# Changes to a minibinder against a Treponema RelE/ParE family toxin

The target is a type II toxin-antitoxin system RelE/ParE family toxin from Treponema.

Target sequence: MEVEKKIHADFFKTEQNNEPVRDFLKALSPEDKKSVGADIMAVEMSWPIGYPMVRKLDTDLWEVRTGISDKRIGRIMFTVSGNTMILLDLFDNCVVE

Starting binder sequence: SIRELINEGRRLLNEAISEIPSASEEELESISSEIESLIEEAFEEAEEEGEEDEDLLFDLEWLQYRLEGFNKKMWKKIKKYNAQ

Structure prediction before any mutation:
């Protein structure tokens, strides 16, 4: 196995000072924030990592899957620049429905 | 200041993650304890000051949850994996 390059998550900030992932997370319950934080930390500590936690979507684009309460799956899009895991955007989907 | 405590905690946590391959268990636990102390001090200062800046409070809360993920002993699993 190749030597792992560790990365550190940070929130994407647009030129208009919007931070889509950060703003979404601020609205979550403490329990959901904690769960998402643990999943992101797992990616930071284990990078590079793939299925089932991380899926590569395109060149320099990945998705980490994290559980949110009420049968929802958070999908956080990120890219890696240097040692930074830049959290670009987030979508939640109902897995069962 | 609260922001300075958060920034130092973030720096130490990022350093701890990057040092997992080479650092001893004792070193990682020491860094974790230092970060816990910074977070505790920041929450204490926020309470005393009646801090209401939601962005600042979220950043502090987020740092705490990141550290909790690290403290779940995941670094031990990664060190064990890398040693194989």
């Amino acid at each position: 196995m190749e030597v792992e390059k560790k990365i550190h998550a940070d929130f994407f900030k647009t030129e208009q000072n919007n931070e889509p992932v950060r703003d979404f997370l601020k609205a979550l319950s403490p329990e959901d924030k904690k769960s998402v934080g643990a999943d992101i930390m797992a990616v930071e500590m284990s990078w590079p990592i793939g299925y089932p936690m991380v899926r590569k979507l395109d060149t320099d684009l990945w998705e980490v899957r994290t559980g949110i309460s009420d049968k929802r799956i958070g999908r956080i899009m990120f890219t890696v620049s240097g040692n930074t895991m830049i959290l670009l955007d987030l979508f939640d989907n109902c897995v069962v429905e | 200041s609260i922001r300075e405590l958060i920034n130092e905690g973030r720096r130490l946590l990022n350093e701890a993650i990057s040092e997992i391959p080479s650092a001893s268990e004792e070193e990682l636990e020491s860094i974790s304890s230092e970060i816990e102390s910074l977070i505790e001090e920041a929450f204490e200062e926020a309470e005393e000051e009646g801090e209401e800046d939601e962005d600042l409070l979220f950043d502090l809360e987020w740092l705490q949850y990141r550290l909790e993920g690290f403290n779940k002993k995941m670094w031990k699993k990664i060190k064990k994996y890398n040693a194989q």

All structures and binding outcomes here are computed predictions, and none has been measured.

## 1. Met74Phe

The Met74Phe variant is predicted to bind worse than its parent, here the starting design. Met74, in binder helix 3, rests against target Ala42 and Met45. The variant cannot be placed reliably, and a rigid ring may fit less well than flexible methionine.

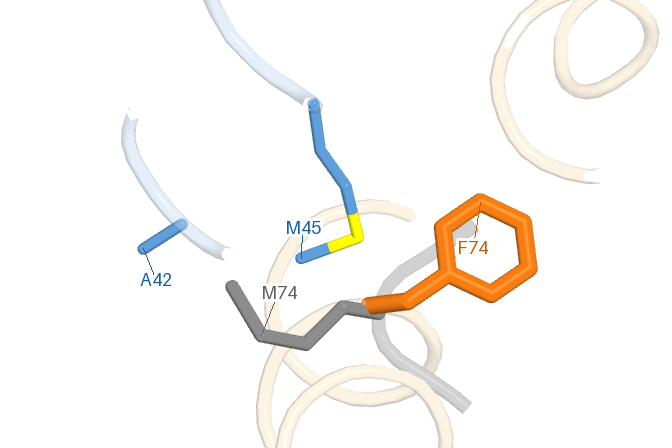
Met74Phe near target Ala42 and Met45, with the old side chain gray, the new one orange and target residues blue. The close-ups each come from a single predicted structure, whose polar contacts are dashed; the text goes by what most predictions agree on, which may be fewer bonds.

## 2. Tyr65Leu

Where Tyr65Leu is made, predicted affinity slips. Tyr65 in helix 3 lies against target Lys33 and Lys34, which leucine only grazes, and binder Leu13, Glu61 and Trp62 also lose some packing. A broad ring probably covers the lysines' hydrocarbon stems better.

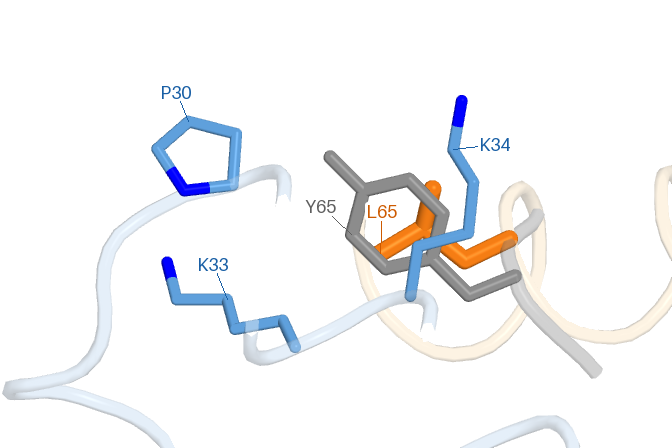
Tyr65Leu with target Pro30, Lys33 and Lys34.

## 3. Asp55Gln, Trp62Leu, Glu68Gln and Ile78Tyr

Swapping in these four changes is expected to leave a far weaker binder. In the parent's helix 3, Asp55 forms salt bridges with target Arg22 and Lys26, Glu68 pairs with Lys34, Ile78 meets Met45, and Trp62 covers a hydrophobic patch. No dependable complex emerges, and no single change can be blamed.

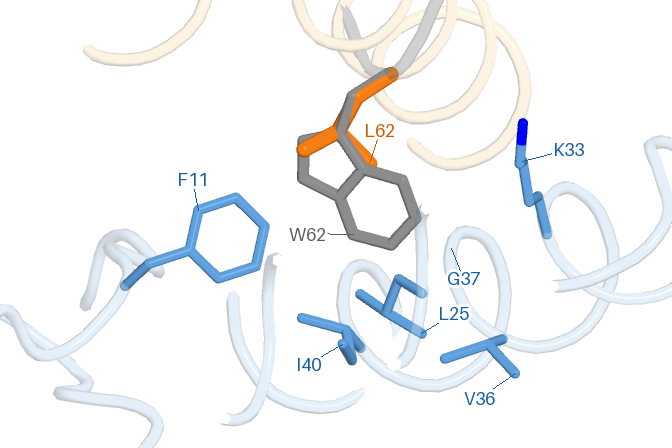
Trp62Leu laid onto the parent's pose, with target Phe11, Leu25, Lys33, Val36, Gly37 and Ile40.

## 4. Trp62Glu

The Trp62Glu variant is a far worse binder than the parent in the prediction, with no reliable placement. Trp62 normally contacts target Phe11, Leu25, Val36, Gly37 and Ile40. Glutamate likely fails by removing the large ring and bringing a charge to this nonpolar patch.

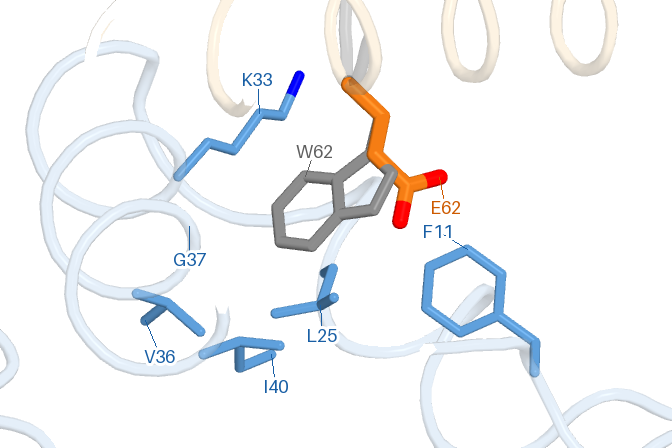
Trp62Glu laid onto the parent's pose, with target Phe11, Leu25, Lys33, Val36, Gly37 and Ile40.

## 5. Gly69Trp

With Gly69Trp, computed affinity falls sharply. Gly69 in helix 3 only brushes target Met41. The variant's position is uncertain, plausibly because the space between the helices cannot hold tryptophan.

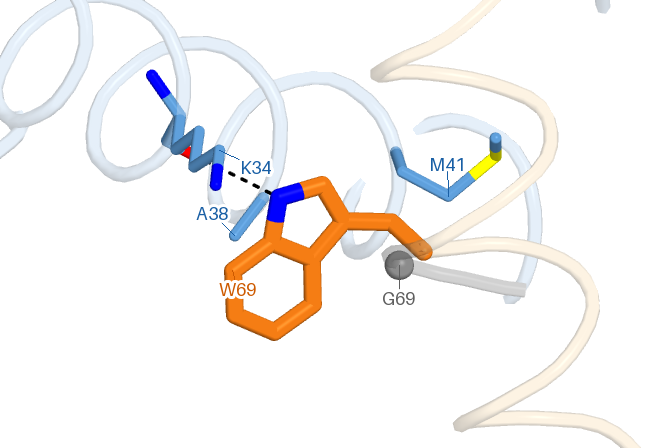
Gly69Trp with target Lys34, Ala38 and Met41.

## 6. Ile17Arg

Introducing Ile17Arg is predicted to weaken binding. Ile17 in helix 1 sits against target Lys6, His8, Met41 and Met45. The variant yields no trustworthy complex, and a long, charged side chain probably suits the methionines and nearby lysine poorly.

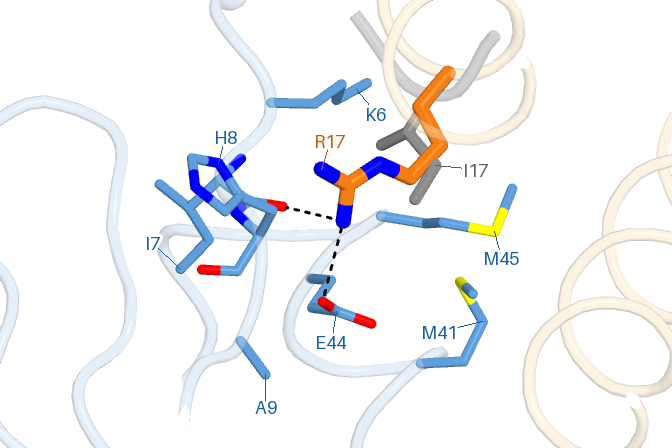
Ile17Arg with target Lys6, His8, Met41, Glu44 and Met45.

## 7. Asn14Thr, Phe58Gln, Glu68Trp and Trp75Phe

This variant is modelled as a far worse binder, without a settled pose. In the parent, Asn14 meets target His8, Glu68 pairs with Lys34, Trp75 skims Met45, and Phe58 nestles among Phe11, Arg22, Leu25, Lys26 and Lys33. Losing the Phe58 ring is a plausible cause, but it is not isolated.

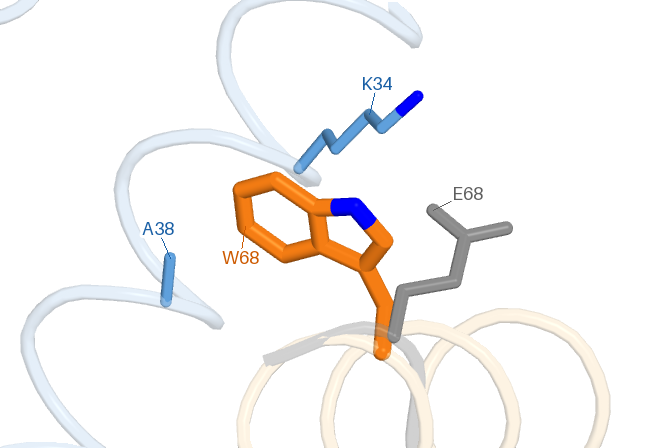
Glu68Trp laid onto the parent's pose, with target Lys34 and Ala38.

## 8. Asn14Gln, Glu61Gln, Phe70Lys and Trp75His

Where these changes are made, predicted affinity drops steeply and the pose becomes unreliable. Glu61 gives up the charge that pairs with target Lys33, Phe70 and Trp75 become more polar beside Met45, and Asn14 lengthens beside His8. Their effects cannot be separated.

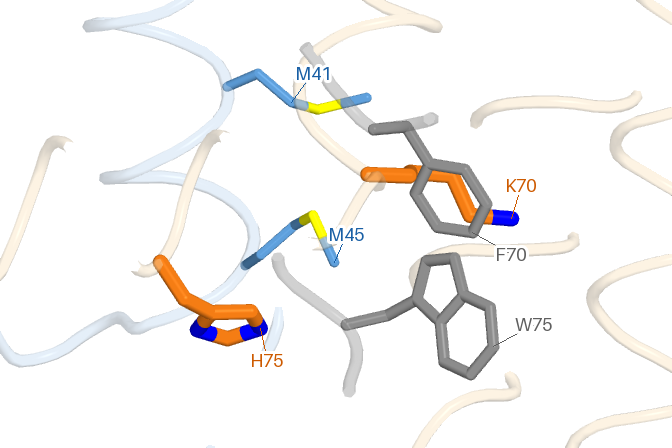
Phe70Lys and Trp75His with target Met41 and Met45.

## 9. Gly69Ala

Swapping in Gly69Ala is expected to make a stronger binder. Where glycine hardly reaches target Met41, alanine contacts both Met41 and Ala38. Binder Arg10 also gains a salt bridge with target Asp10, and Trp62 reaches Lys33. A methyl group probably fills a gap too small for tryptophan while steadying the helix. This variant becomes the parent.

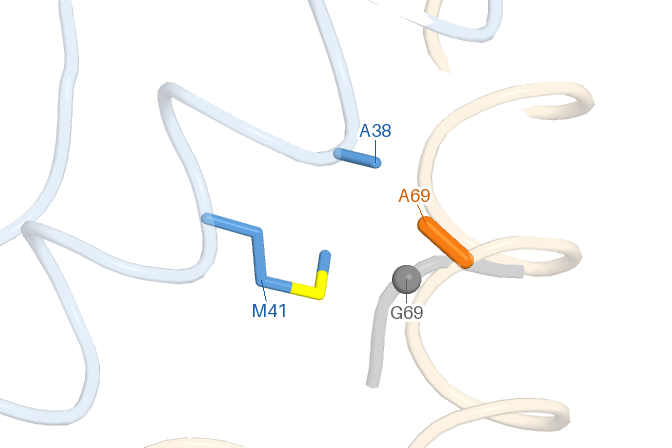
Gly69Ala with target Ala38 and Met41.

## 10. Ala69Tyr

The Ala69Tyr variant is predicted to bind far worse than the new parent. The fit of alanine against target Ala38 and Met41 gives way to an uncertain complex. Like tryptophan, tyrosine appears too large here.

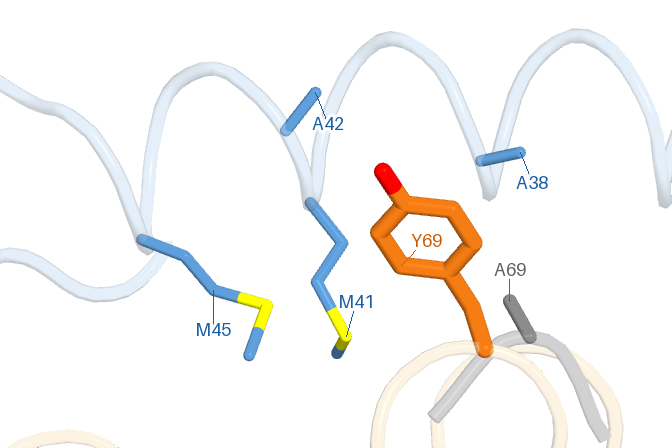
Ala69Tyr with target Ala38, Met41, Ala42 and Met45.

## 11. Ser22Ala

With Ser22Ala, computed affinity is essentially preserved. Neither residue at this helix 1 position keeps a steady hold on the target. Binder Ile17 and Pro21 gain contacts with target His8 and Lys6, respectively, without evident benefit, so Ser22 stays.

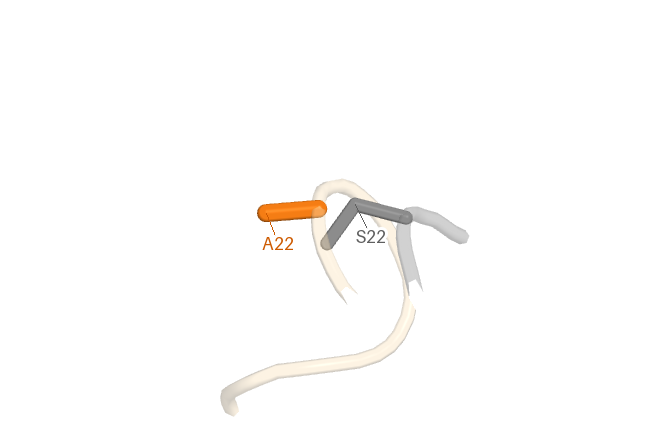
Ser22Ala, with no target residue close enough to draw.

## 12. Asp59Tyr

Introducing Asp59Tyr is predicted to leave a much weaker binder. Asp59 in helix 3 forms a salt bridge with target Arg22. Neutral, bulky tyrosine cannot replace that pairing, which may explain why no convincing complex forms.

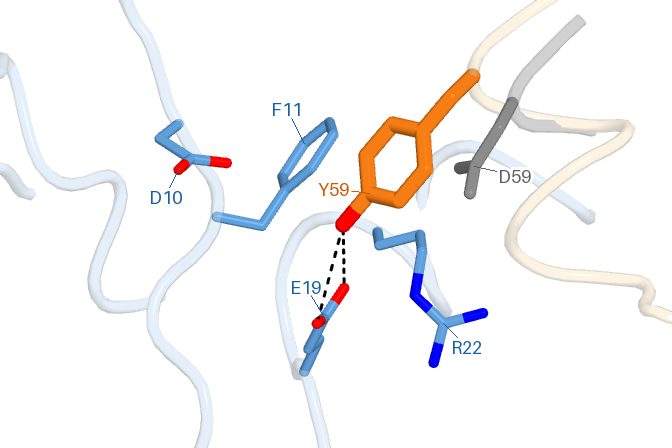
Asp59Tyr with target Asp10, Phe11, Glu19 and Arg22.

## 13. Glu36Gln

The Glu36Gln variant is modelled as about as good a binder as the parent. This helix 2 position makes no lasting target contact with either side chain, so its charge seems unimportant. The change is not kept.

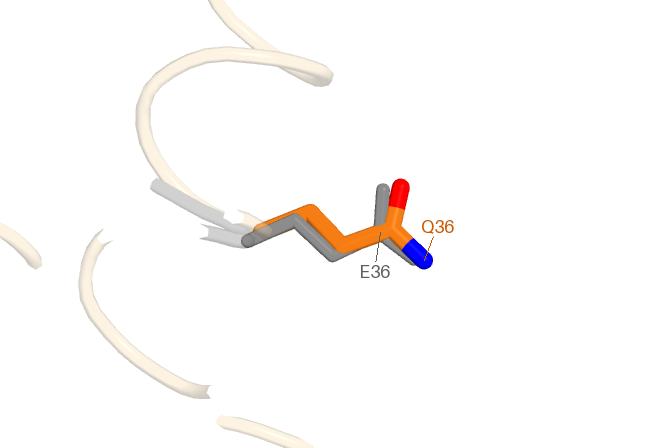
Glu36Gln, with no target residue close enough to draw.

## 14. Lys73Ile

Where Lys73Ile is made, predicted affinity climbs. Lys73 in helix 3 lies against target Ala42 and Met45, and isoleucine keeps both while adding Met41. An uncharged, branched side chain likely suits this hydrophobic surface better. Elsewhere, binder Arg3 no longer sits near the like charge of target Arg22, and helix 1 contacts shift. The change carries forward.

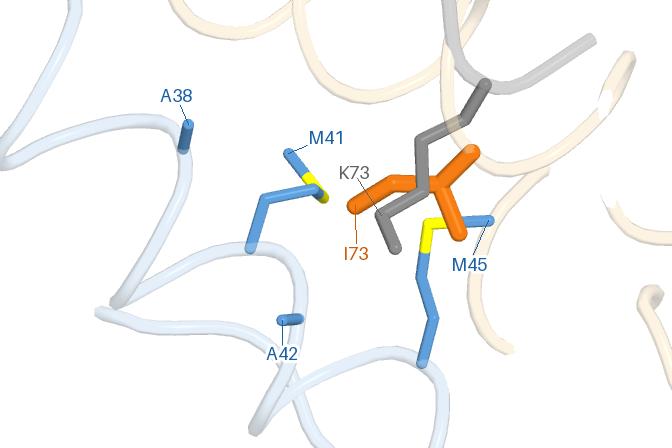
Lys73Ile with target Ala38, Met41, Ala42 and Met45.

## 15. Asp59Trp

Swapping in Asp59Trp is expected to weaken binding greatly, and the variant cannot be placed with confidence. Like tyrosine, tryptophan removes the charge paired with target Arg22 and adds bulk. Either effect could account for both results.

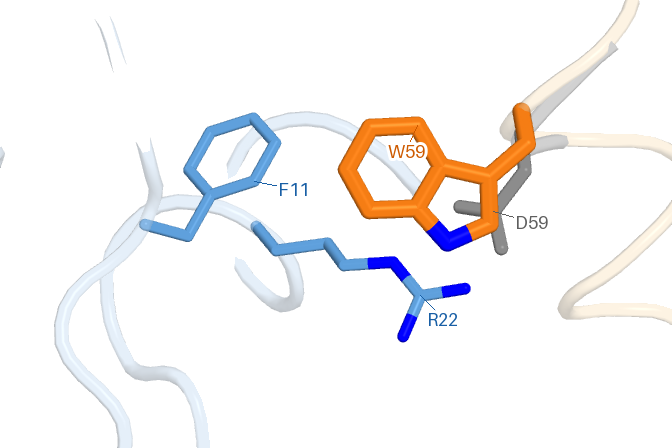
Asp59Trp with target Phe11 and Arg22.

## 16. Leu13Trp, Phe58Trp, Tyr65Asp and Arg66Trp

This variant is a far worse binder in the prediction and has no dependable pose. It enlarges Leu13 near target Met41 and Phe58 near Phe11 and Leu25, removes the ring beside Lys33 and Lys34, and eliminates the Arg66 salt bridge to target Glu44. Crowding and lost contacts may both contribute.

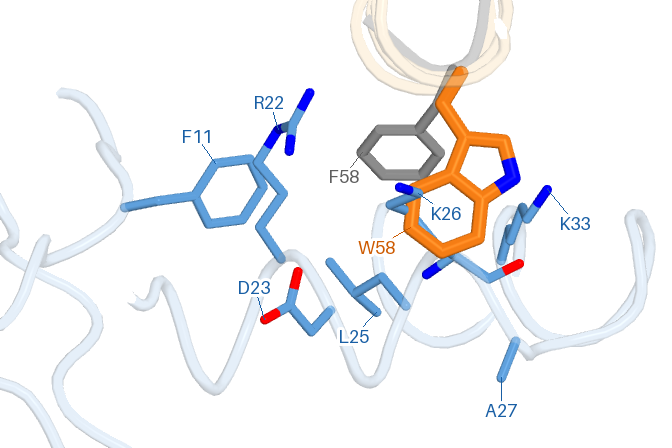
Phe58Trp laid onto the parent's pose, with target Phe11, Arg22, Leu25, Lys26 and Lys33.

## 17. Pro21Asn

With Pro21Asn, predicted affinity holds about level. Pro21 in helix 1 rests on target Val3 and Lys6, whereas asparagine only grazes Lys6. Binder Ile17 and Ile73 also lose some packing, so the contacts do not explain the even result. The parent is retained.

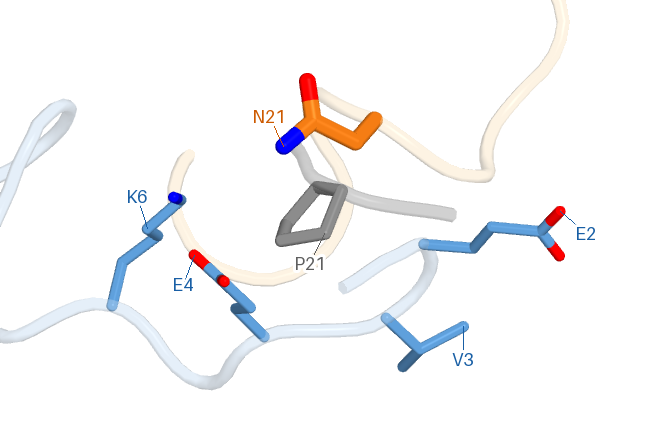
Pro21Asn with target Glu2, Val3, Glu4 and Lys6.

## 18. Ser18Val, Pro21Asn, Glu52Lys and Tyr65Phe

Introducing these four changes is predicted to strengthen binding. Val18 keeps serine's contact with target Lys5, adds Asn83, and forms a backbone-to-backbone hydrogen bond with Lys6. Asn21 now hydrogen-bonds to the backbone of target Glu4. Phe65 retains a ring against Lys33 and Lys34 and reaches Pro30, while loop position 52 still makes no steady contact.

Binder Lys77 also gains a hydrogen bond to the target Met45 backbone, although Ala69 loses touch with Ala38. No single change earns the credit, and Pro21Asn alone is neutral. All four carry forward.

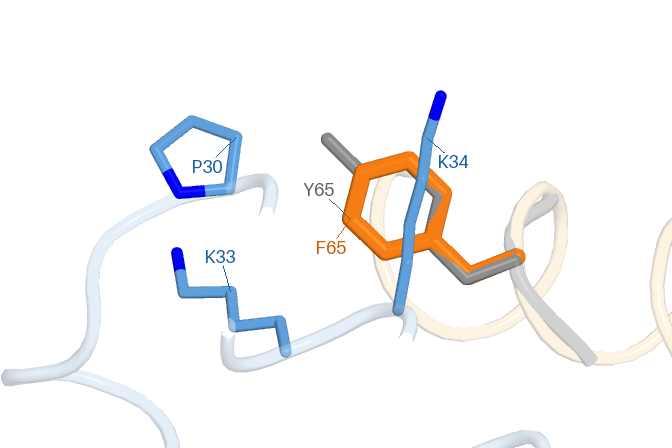
Tyr65Phe with target Pro30, Lys33 and Lys34.

## 19. Arg10Thr

The Arg10Thr variant is computed to bind about as well as the parent. Threonine in helix 1 loses the salt bridge to target Asp10, while binder Ala69 regains Ala38. That bridge appears dispensable, but the change brings no gain and Arg10 stays.

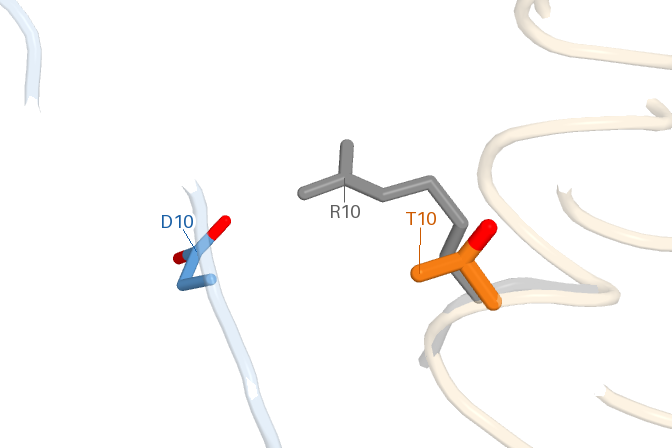
Arg10Thr with target Asp10.

## What the predictions favor

The best design comes from step 18 and carries Ser18Val, Pro21Asn, Glu52Lys, Tyr65Phe, Gly69Ala and Lys73Ile. It is predicted to bind far better than the starting design, with a confidently modelled interface.

Final binder sequence: SIRELINEGRRLLNEAIVEINSASEEELESISSEIESLIEEAFEEAEEEGEKDEDLLFDLEWLQFRLEAFNKIMWKKIKKYNAQ

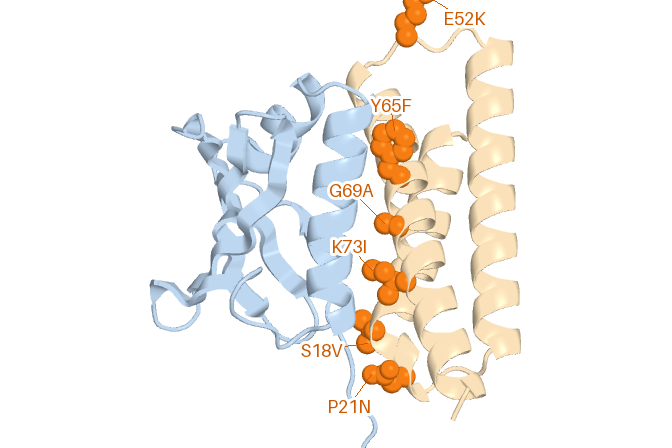
The final complex, with the target pale blue, the binder pale orange and side chains that differ from the start as orange spheres.

The predictions favor an aromatic core on binder helix 3, with Trp62 and Phe58 against target Phe11 and Leu25 and a ring at position 65 along Lys33 and Lys34. The target's Met41 and Met45 surface favors nonpolar partners of suitable size: small alanine at 69 and isoleucine at 17 and 73, alongside Phe70.

Complementary charges border this core. Binder Asp55 and Asp59 pair with target Arg22, Glu61 with Lys33, and Arg66 with Glu44, although only Asp59 is tested alone. On helix 1, Val18 and Asn21 hydrogen-bond to the target's N-terminal backbone, with their benefit seen only in combination with other changes.

The substitutions tried at binder positions 10, 22 and 36 make little predicted difference. The models argue against large rings at 59 and 69, phenylalanine at 74, leucine at 65, and charged replacements for Ile17 or Trp62.